# Mutating a minibinder against 3-hydroxyacyl-ACP dehydratase

The target was 3-hydroxyacyl-ACP dehydratase from Solidesulfovibrio.

Target sequence: MSELNKAILAASRGDARMERDGWVCREFVFREDFPGFDGHFPNYPVLPAIIQMMAGASLTASWLGRIPEVCQVKNAKFMAPIHPNAVVHIHARAQGLETAEIRVLLGDRLAATFTLGFSLAV

Starting binder sequence: SLDEEFQELRDRFASAIEEVKKENPNADPDELKQIKRFFFALISDAKKQPPKEQKKQLKELRRQFDAFLDSLVLRSR

The two are predicted to dock like this:
Amino acid sequence: MSELNKAILAASRGDARMERDGWVCREFVFREDFPGFDGHFPNYPVLPAIIQMMAGASLTASWLGRIPEVCQVKNAKFMAPIHPNAVVHIHARAQGLETAEIRVLLGDRLAATFTLGFSLAV
Amino acid sequence: SLDEEFQELRDRFASAIEEVKKENPNADPDELKQIKRFFFALISDAKKQPPKEQKKQLKELRRQFDAFLDSLVLRSR
């Protein structure tokens, strides 16, 4: 497992939980020392889109048994910045055999949404 | 053109990843490969949007590229 994926999983709070309609949810808190924060704006750090997508991919392991190799992104929208110490809920649902719908929430606010396409090859 | 700007961004990101490998021998090559795949997938998704949205996403992808590269350099040492 990569160091960045280890850091993302270390930012998780508790286990992934099954929800209604096939959704899996996990809570994350990315603290100020998280390695993925942008150093360009030290007074206004924002969680990179790539980290949000990697965290979403980590949730698909709940039904795949491992973090898959992502090869496609569809319809990505990043609608609100995520700052350090914010409580983030990430929801994932299988959309097809090799695709998953991901939603990133700050409370009731939808901060990002995207579909990941992945490969299950070993 | 927009196609040329997306290609330039892809090439610039690939080159930056190669520089990270050279300057940081402790960097995990599989991790860098996966990071590159995510970024290229974002570019591919952006290119499927209408032209107005493409311009908007290109600007954001440039910001994401710069921010993420700085984060990698600060953490990889």

All structures here were computed rather than measured, so read every binding outcome as a prediction.

## 1. A67N

A67N made no real difference to predicted engagement of the target. In binder helix 3, A67 had only grazed target D38 and H40, whereas asparagine hydrogen-bonded to the H40 backbone. That bond may only have repaid the cost of taking the amide out of water. The starting design remained the running best.

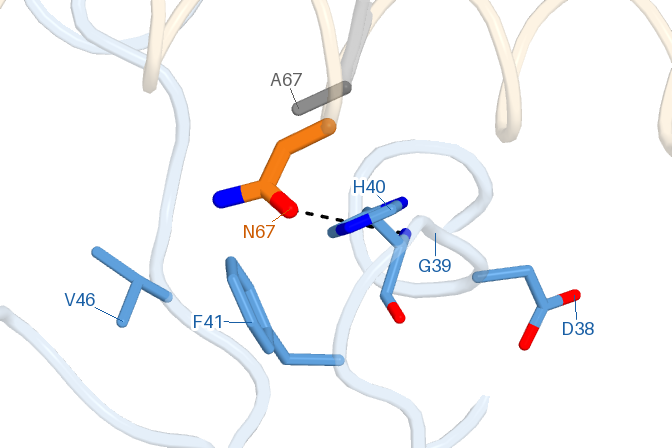
A67N is shown with the old side chain in gray, the new one in orange, and target D38, G39, H40, F41 and V46 in blue. Each close-up shows one of several predicted models, with close polar atoms joined by dashes; the discussion ignores those that don't recur across predictions.

## 2. R37K and A67S

For the R37K/A67S design, modelled binding was on par with the running best, and neither mutation was kept. In helix 2, lysine preserved the salt bridge that R37 had made with target E69, though not the packing. Serine at 67, like alanine, only skimmed the target loop around H40.

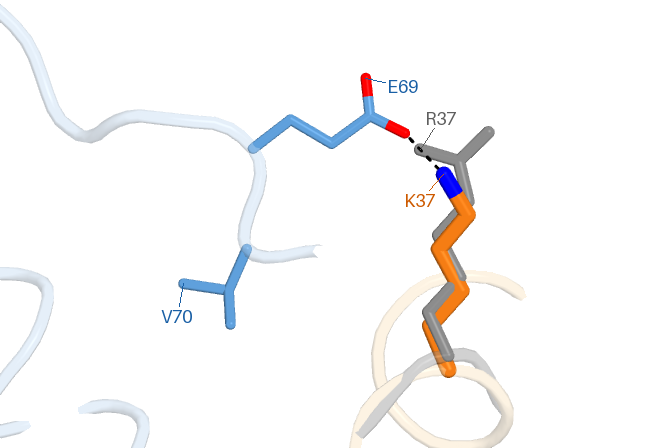
R37K is shown beside target E69 and V70.

## 3. E31R

The E31R variant's predicted affinity fell sharply. E31, in helix 2, had hydrogen-bonded to target S2 and the backbone of E3 and L4, while resting against S2 and L4. Arginine kept only the L4 packing. Those target residues lie at the start of a helix, where exposed backbone NH groups favor an acceptor such as a carboxylate, a role arginine presumably could not fill.

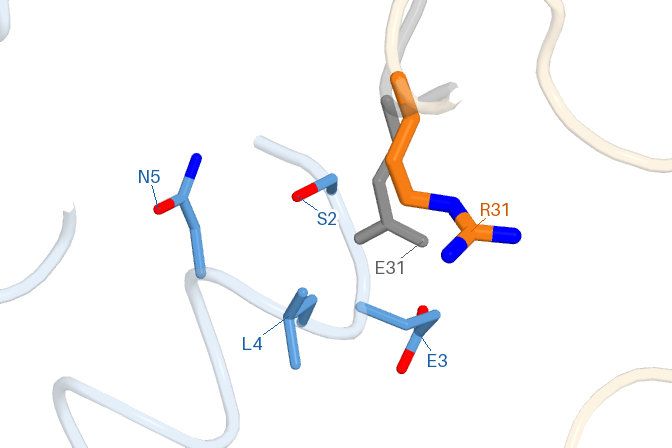
E31R is shown with target S2, E3, L4 and N5.

## 4. F39D and R75V

Combining F39D with R75V brought a loss in predicted engagement. Binder F39, in helix 2, had leaned on target I50, which aspartate hardly reached. In helix 3, valine kept R75's contact with target P35 but gave up its hydrogen bonds to the F34 and P35 backbone. Either the charge beside a nonpolar residue or the missing bonds could have been responsible.

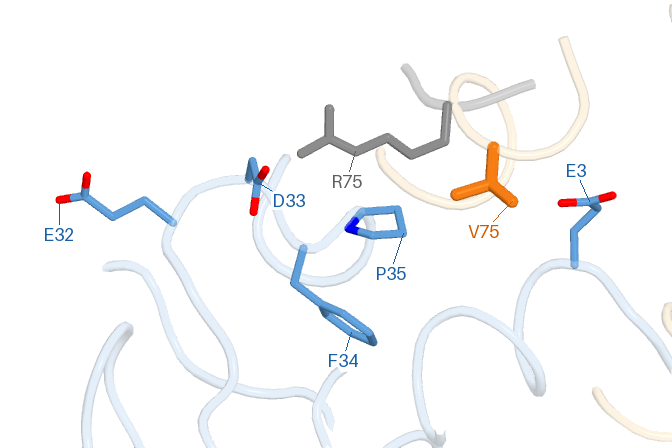
R75V is shown near target E32, D33, F34 and P35.

## 5. A41M

With A41M, computed binding was about level with the running best. A41, in helix 2, had sat against target Q72 and V73. Methionine lay along V70, C71 and Q72 instead, and binder R37 gained a hydrogen bond to the target's V70 backbone. There was apparently room for a larger side chain, but alanine stayed.

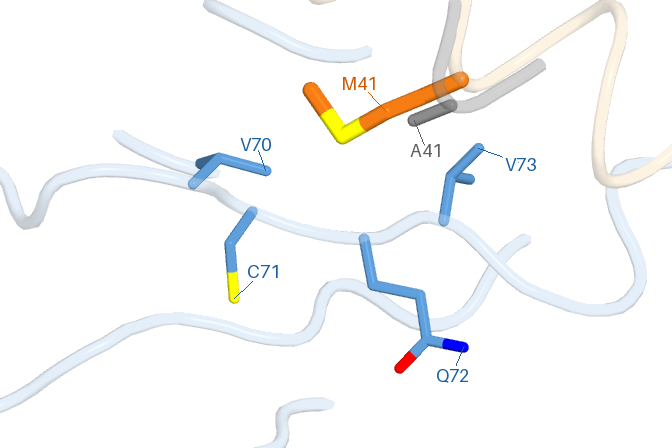
A41M is shown alongside target V70, C71, Q72 and V73.

## 6. D45A

The D45A variant's predicted affinity dropped steeply. D45, in helix 2, had nestled against target V73, K74 and N75 and hydrogen-bonded to the backbone of N75 and A76. The mutant could not be placed reliably on the target, so there were no new contacts to interpret. Alanine's side chain cannot hydrogen-bond, which suggested that a polar anchor had been removed.

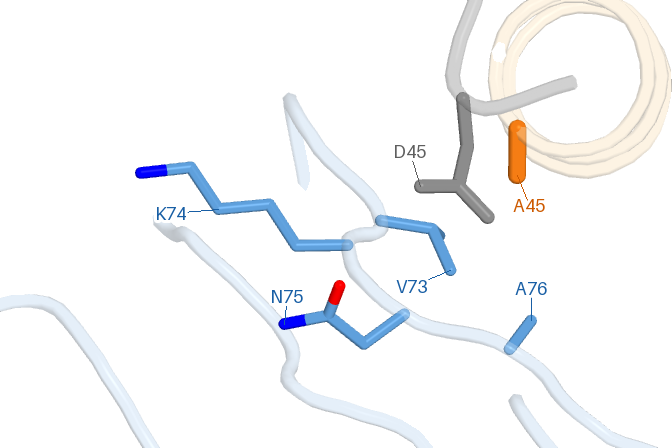
D45A is shown with target V73, K74, N75 and A76.

## 7. Q34H

The result of Q34H was poorer predicted engagement. Q34, in helix 2, had no consistent partner on the target. Histidine touched and hydrogen-bonded to target E69, and binder D70 picked up a contact with target G39. These added contacts did not explain the loss.

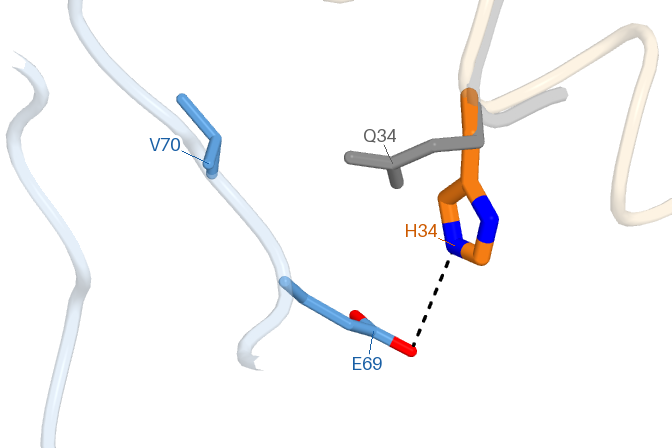
Q34H is shown next to target E69 and V70.

## 8. F38L

For F38L, modelled binding was stronger than that of the running best. In helix 2, leucine contacted the same nonpolar target patch as phenylalanine had: I50, M53, M54 and V70. Binder S71 also gained packing against target G36. With the partners at 38 unchanged, the reason was uncertain, though a smaller aliphatic side chain may have fitted more comfortably than a rigid ring. This design became the running best.

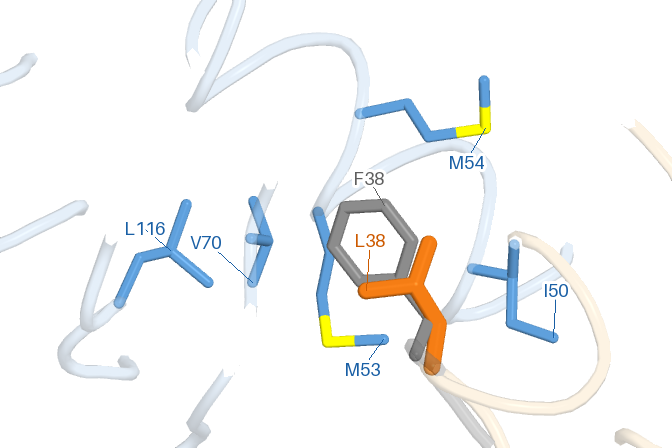
F38L is shown among target I50, M53, M54, V70 and L116.

## 9. D45N and Q64E

Predicted affinity decreased with D45N and Q64E together. N45 held on to target K74 and the N75 backbone bond, but lost the A76 bond and the packing with V73 and N75. In helix 3, E64 retained glutamine's contacts with target P48 and A49 and added a hydrogen bond to H40. Among other shifts, binder L42 lost target F78. The thinner contacts at 45 looked the likelier cause, but this pair alone could not establish that.

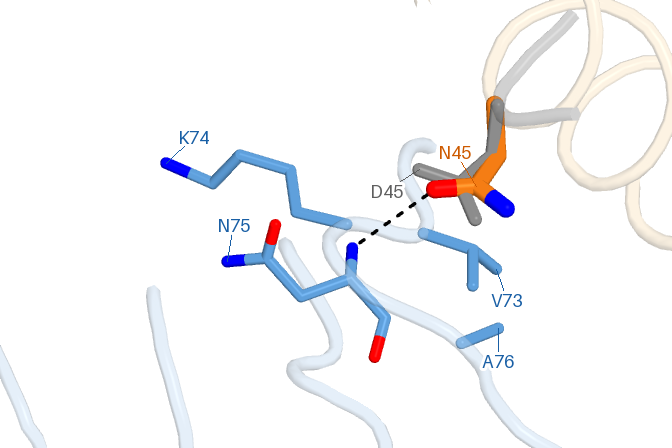
D45N is shown with target V73, K74, N75 and A76.

## 10. D45A and Q64I

Pairing D45A with Q64I caused a large loss in predicted engagement, and no trustworthy bound arrangement emerged. Isoleucine lacks the amide with which binder Q64 could bond to the target's A49 backbone. However, D45A had already been very damaging alone, so the effect of Q64I remained unknown.

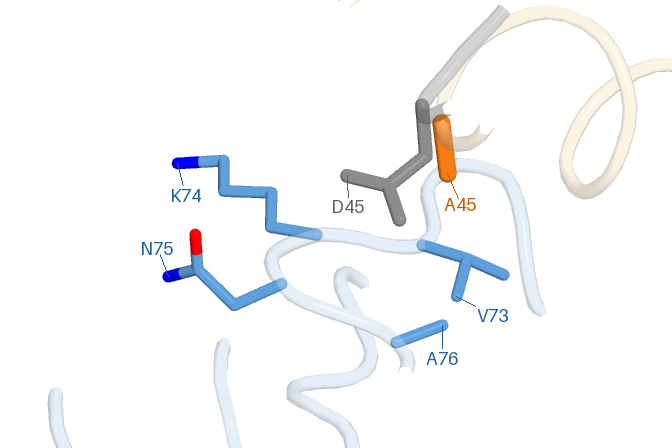
D45A is shown beside target V73, K74, N75 and A76.

## 11. E31K and L38I

The E31K/L38I design was predicted to bind far more weakly than the running best. Like arginine earlier, K31 touched target L4 but made none of glutamate's hydrogen bonds. I38 kept target I50 and V70 but lost M53 and M54, perhaps because it branches closer to the backbone than leucine. Binder F39, L42 and S71 also lost contacts. The charge reversal could plausibly account for much of the drop, but neither mutation was tested alone.

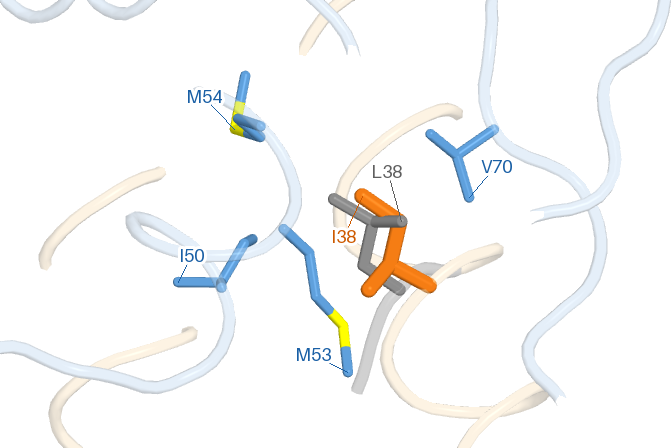
L38I is shown with target I50, M53, M54 and V70.

## 12. D45N and S71R

The D45N/S71R variant's computed affinity declined. N45 bonded to the backbone of both target N75 and A76, but its packing moved from V73, K74 and N75 to A76. In helix 3, S71 had hydrogen-bonded to the backbone of target P35 and G36, whereas arginine merely brushed P35. A short side chain may suit that loop better, though arginine's own cost was not isolated.

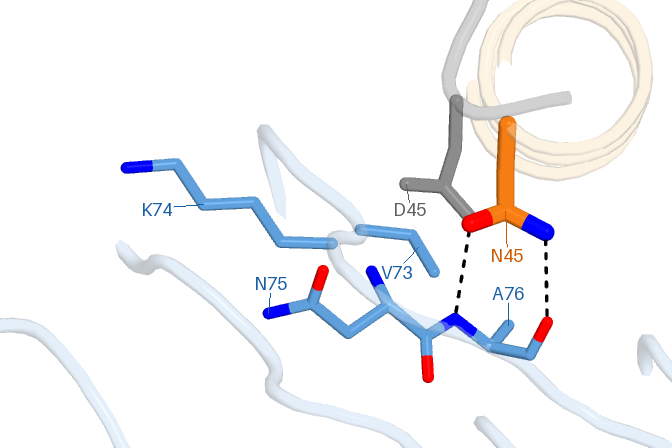
D45N is shown near target V73, K74, N75 and A76.

## 13. D45N

On its own, D45N meant a loss in predicted engagement. Asparagine again kept the backbone bonds to target N75 and A76 while its packing shifted to A76. This mutation was therefore enough to do harm without Q64E or S71R. A charged carboxylate probably accepted those bonds more strongly than a neutral amide, and nearby target K74 may also have favored the charge.

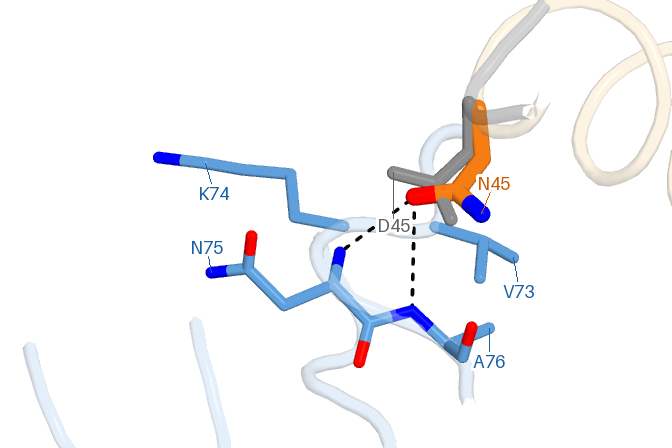
D45N is shown alongside target V73, K74, N75 and A76.

## 14. D45A and Q49E

With D45A and Q49E, modelled binding was much weaker than that of the running best. A45 lost aspartate's hydrogen bonds and scarcely reached target V73, and binder L42 lost target F78. Q49, in a binder loop, had lightly touched target N75, while glutamate found no lasting contact. Its contribution was unclear, but the outcome matched the other D45A designs.

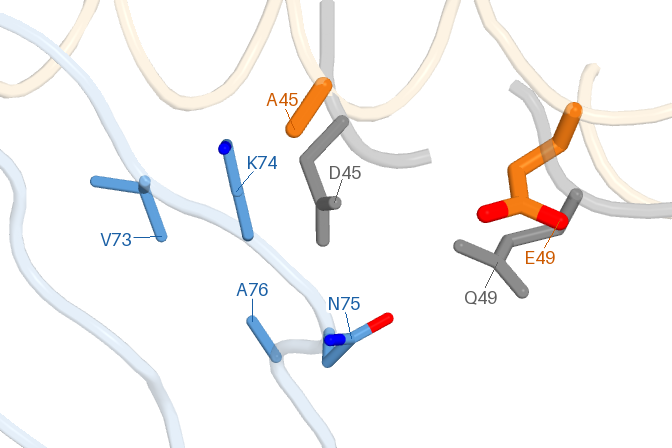
D45A and Q49E are shown with target V73, K74, N75 and A76.

## 15. Q34E and Q64E

The Q34E/Q64E variant's predicted affinity increased. Binder Q34 had only skimmed target E69 and V70, whereas E34 hydrogen-bonded to target N5. E64 kept the packing with target P48 and A49 and the A49 backbone bond, and added both packing and a hydrogen bond with H40, whose ring can donate to a carboxylate.

Elsewhere, binder A67 settled against target H40 and F41, binder S71 traded G36 packing for a bond to the target's D38 backbone, and binder E31 lost its bond to target S2. Either glutamate could have supplied the gain, and both joined F38L in the running best.

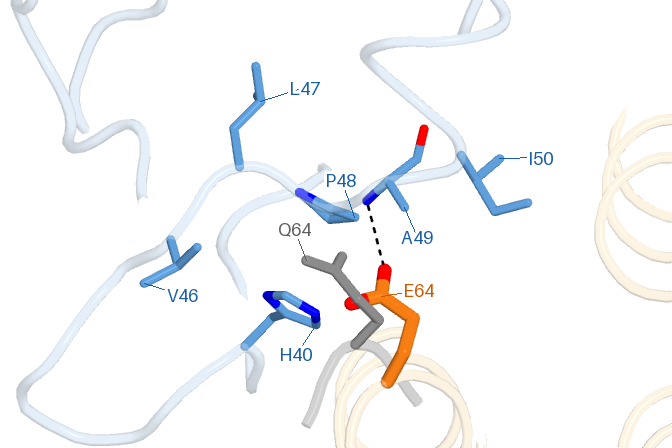
Q64E is shown with target H40 and V46 through I50.

## 16. A41L and A67G

Together, A41L and A67G improved predicted engagement. L41 kept alanine's contacts with target Q72 and V73 and extended to V70 and C71. Methionine had given up V73, so leucine may have covered this strand better.

G67 made only glancing contact where alanine had pressed against target H40 and F41. Meanwhile binder D70 gained target G39, and binder S71 moved from target D38 back to G36. Removing the methyl group possibly let helix 3 reseat against the loop. The two effects could not be separated, and both mutations were carried forward.

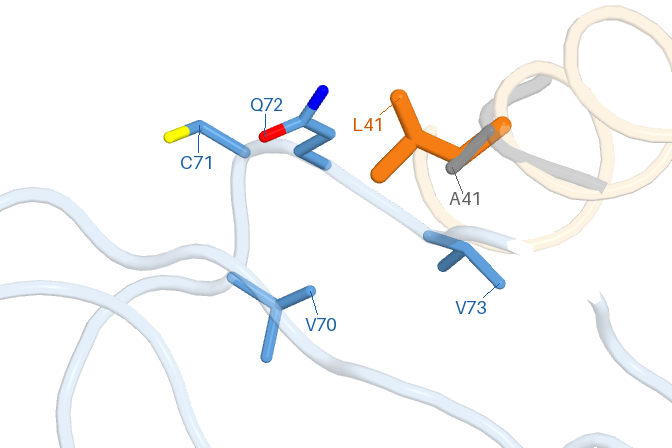
A41L is shown beside target V70, C71, Q72 and V73.

## 17. D30E

For D30E, computed binding was comparable to that of the running best. Neither acid at this helix 2 position made a persistent contact with the target, so the extra length presumably had nothing to act on. D30 was retained.

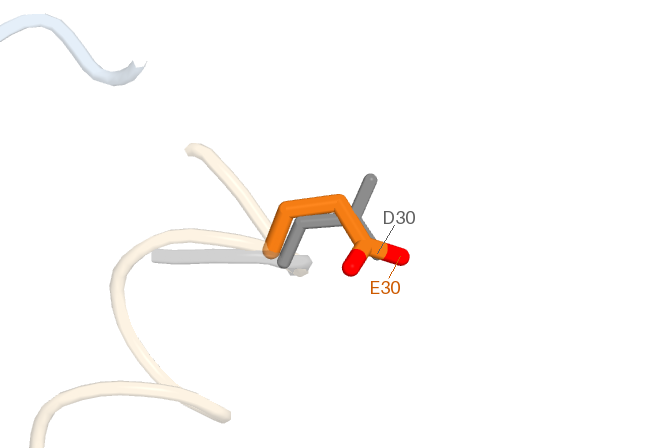
D30E is shown with no target residue close enough to draw.

## 18. R63E

The R63E variant's predicted affinity was essentially maintained. R63, in helix 3, had rested against target F41, which glutamate only brushed. That contact and its positive charge seemed to matter little, and the running best stayed as it was.

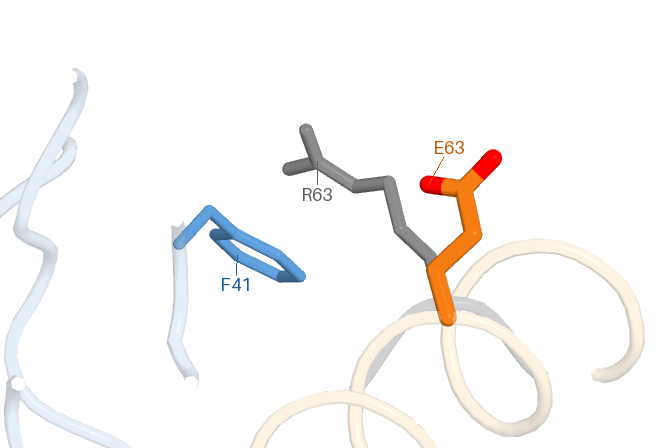
R63E is shown next to target F41.

## The best design and what this target wants

Design 16 was the best overall, carrying Q34E, F38L, A41L, Q64E and A67G. It was predicted to bind far better than the starting design, and its interface was modelled with confidence.

Final binder sequence: SLDEEFQELRDRFASAIEEVKKENPNADPDELKEIKRLFFLLISDAKKQPPKEQKKQLKELRREFDGFLDSLVLRSR

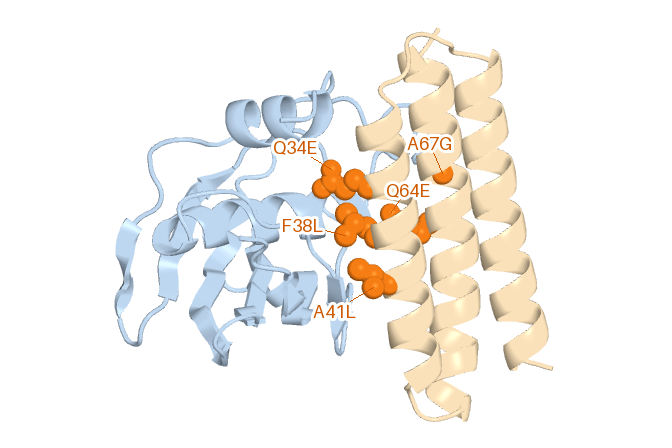
The whole final complex is shown with the target in pale blue, the binder in pale orange, and side chains that differ from the start as orange spheres.

The predictions favored two acidic anchors on binder helix 2, both bonding to target backbone: E31 at E3 and L4, and D45 at N75 and A76. Between them, they favored leucine over phenylalanine at 38, against target I50, M53, M54 and V70. Binder I35, F39, L42 and F68 supplied further nonpolar contacts, though none was tested alone.

Leucine at 41, along target V70 to V73, was favored together with glycine at 67. Glutamate at 64, facing target H40, was favored together with glutamate at 34. Binder S71 offered a small polar side chain to the backbone of the target loop, while positions 30, 37 and 63 tolerated the substitutions tried.

Above all, the predictions argued against a positive charge at binder position 31 and against replacing D45, where asparagine was costly and alanine much more so. Histidine at 34 was also disfavored. F39D, R75V, L38I, Q64I, S71R and Q49E appeared only in pairs predicted to bind worse, so the case for avoiding each of them was less certain.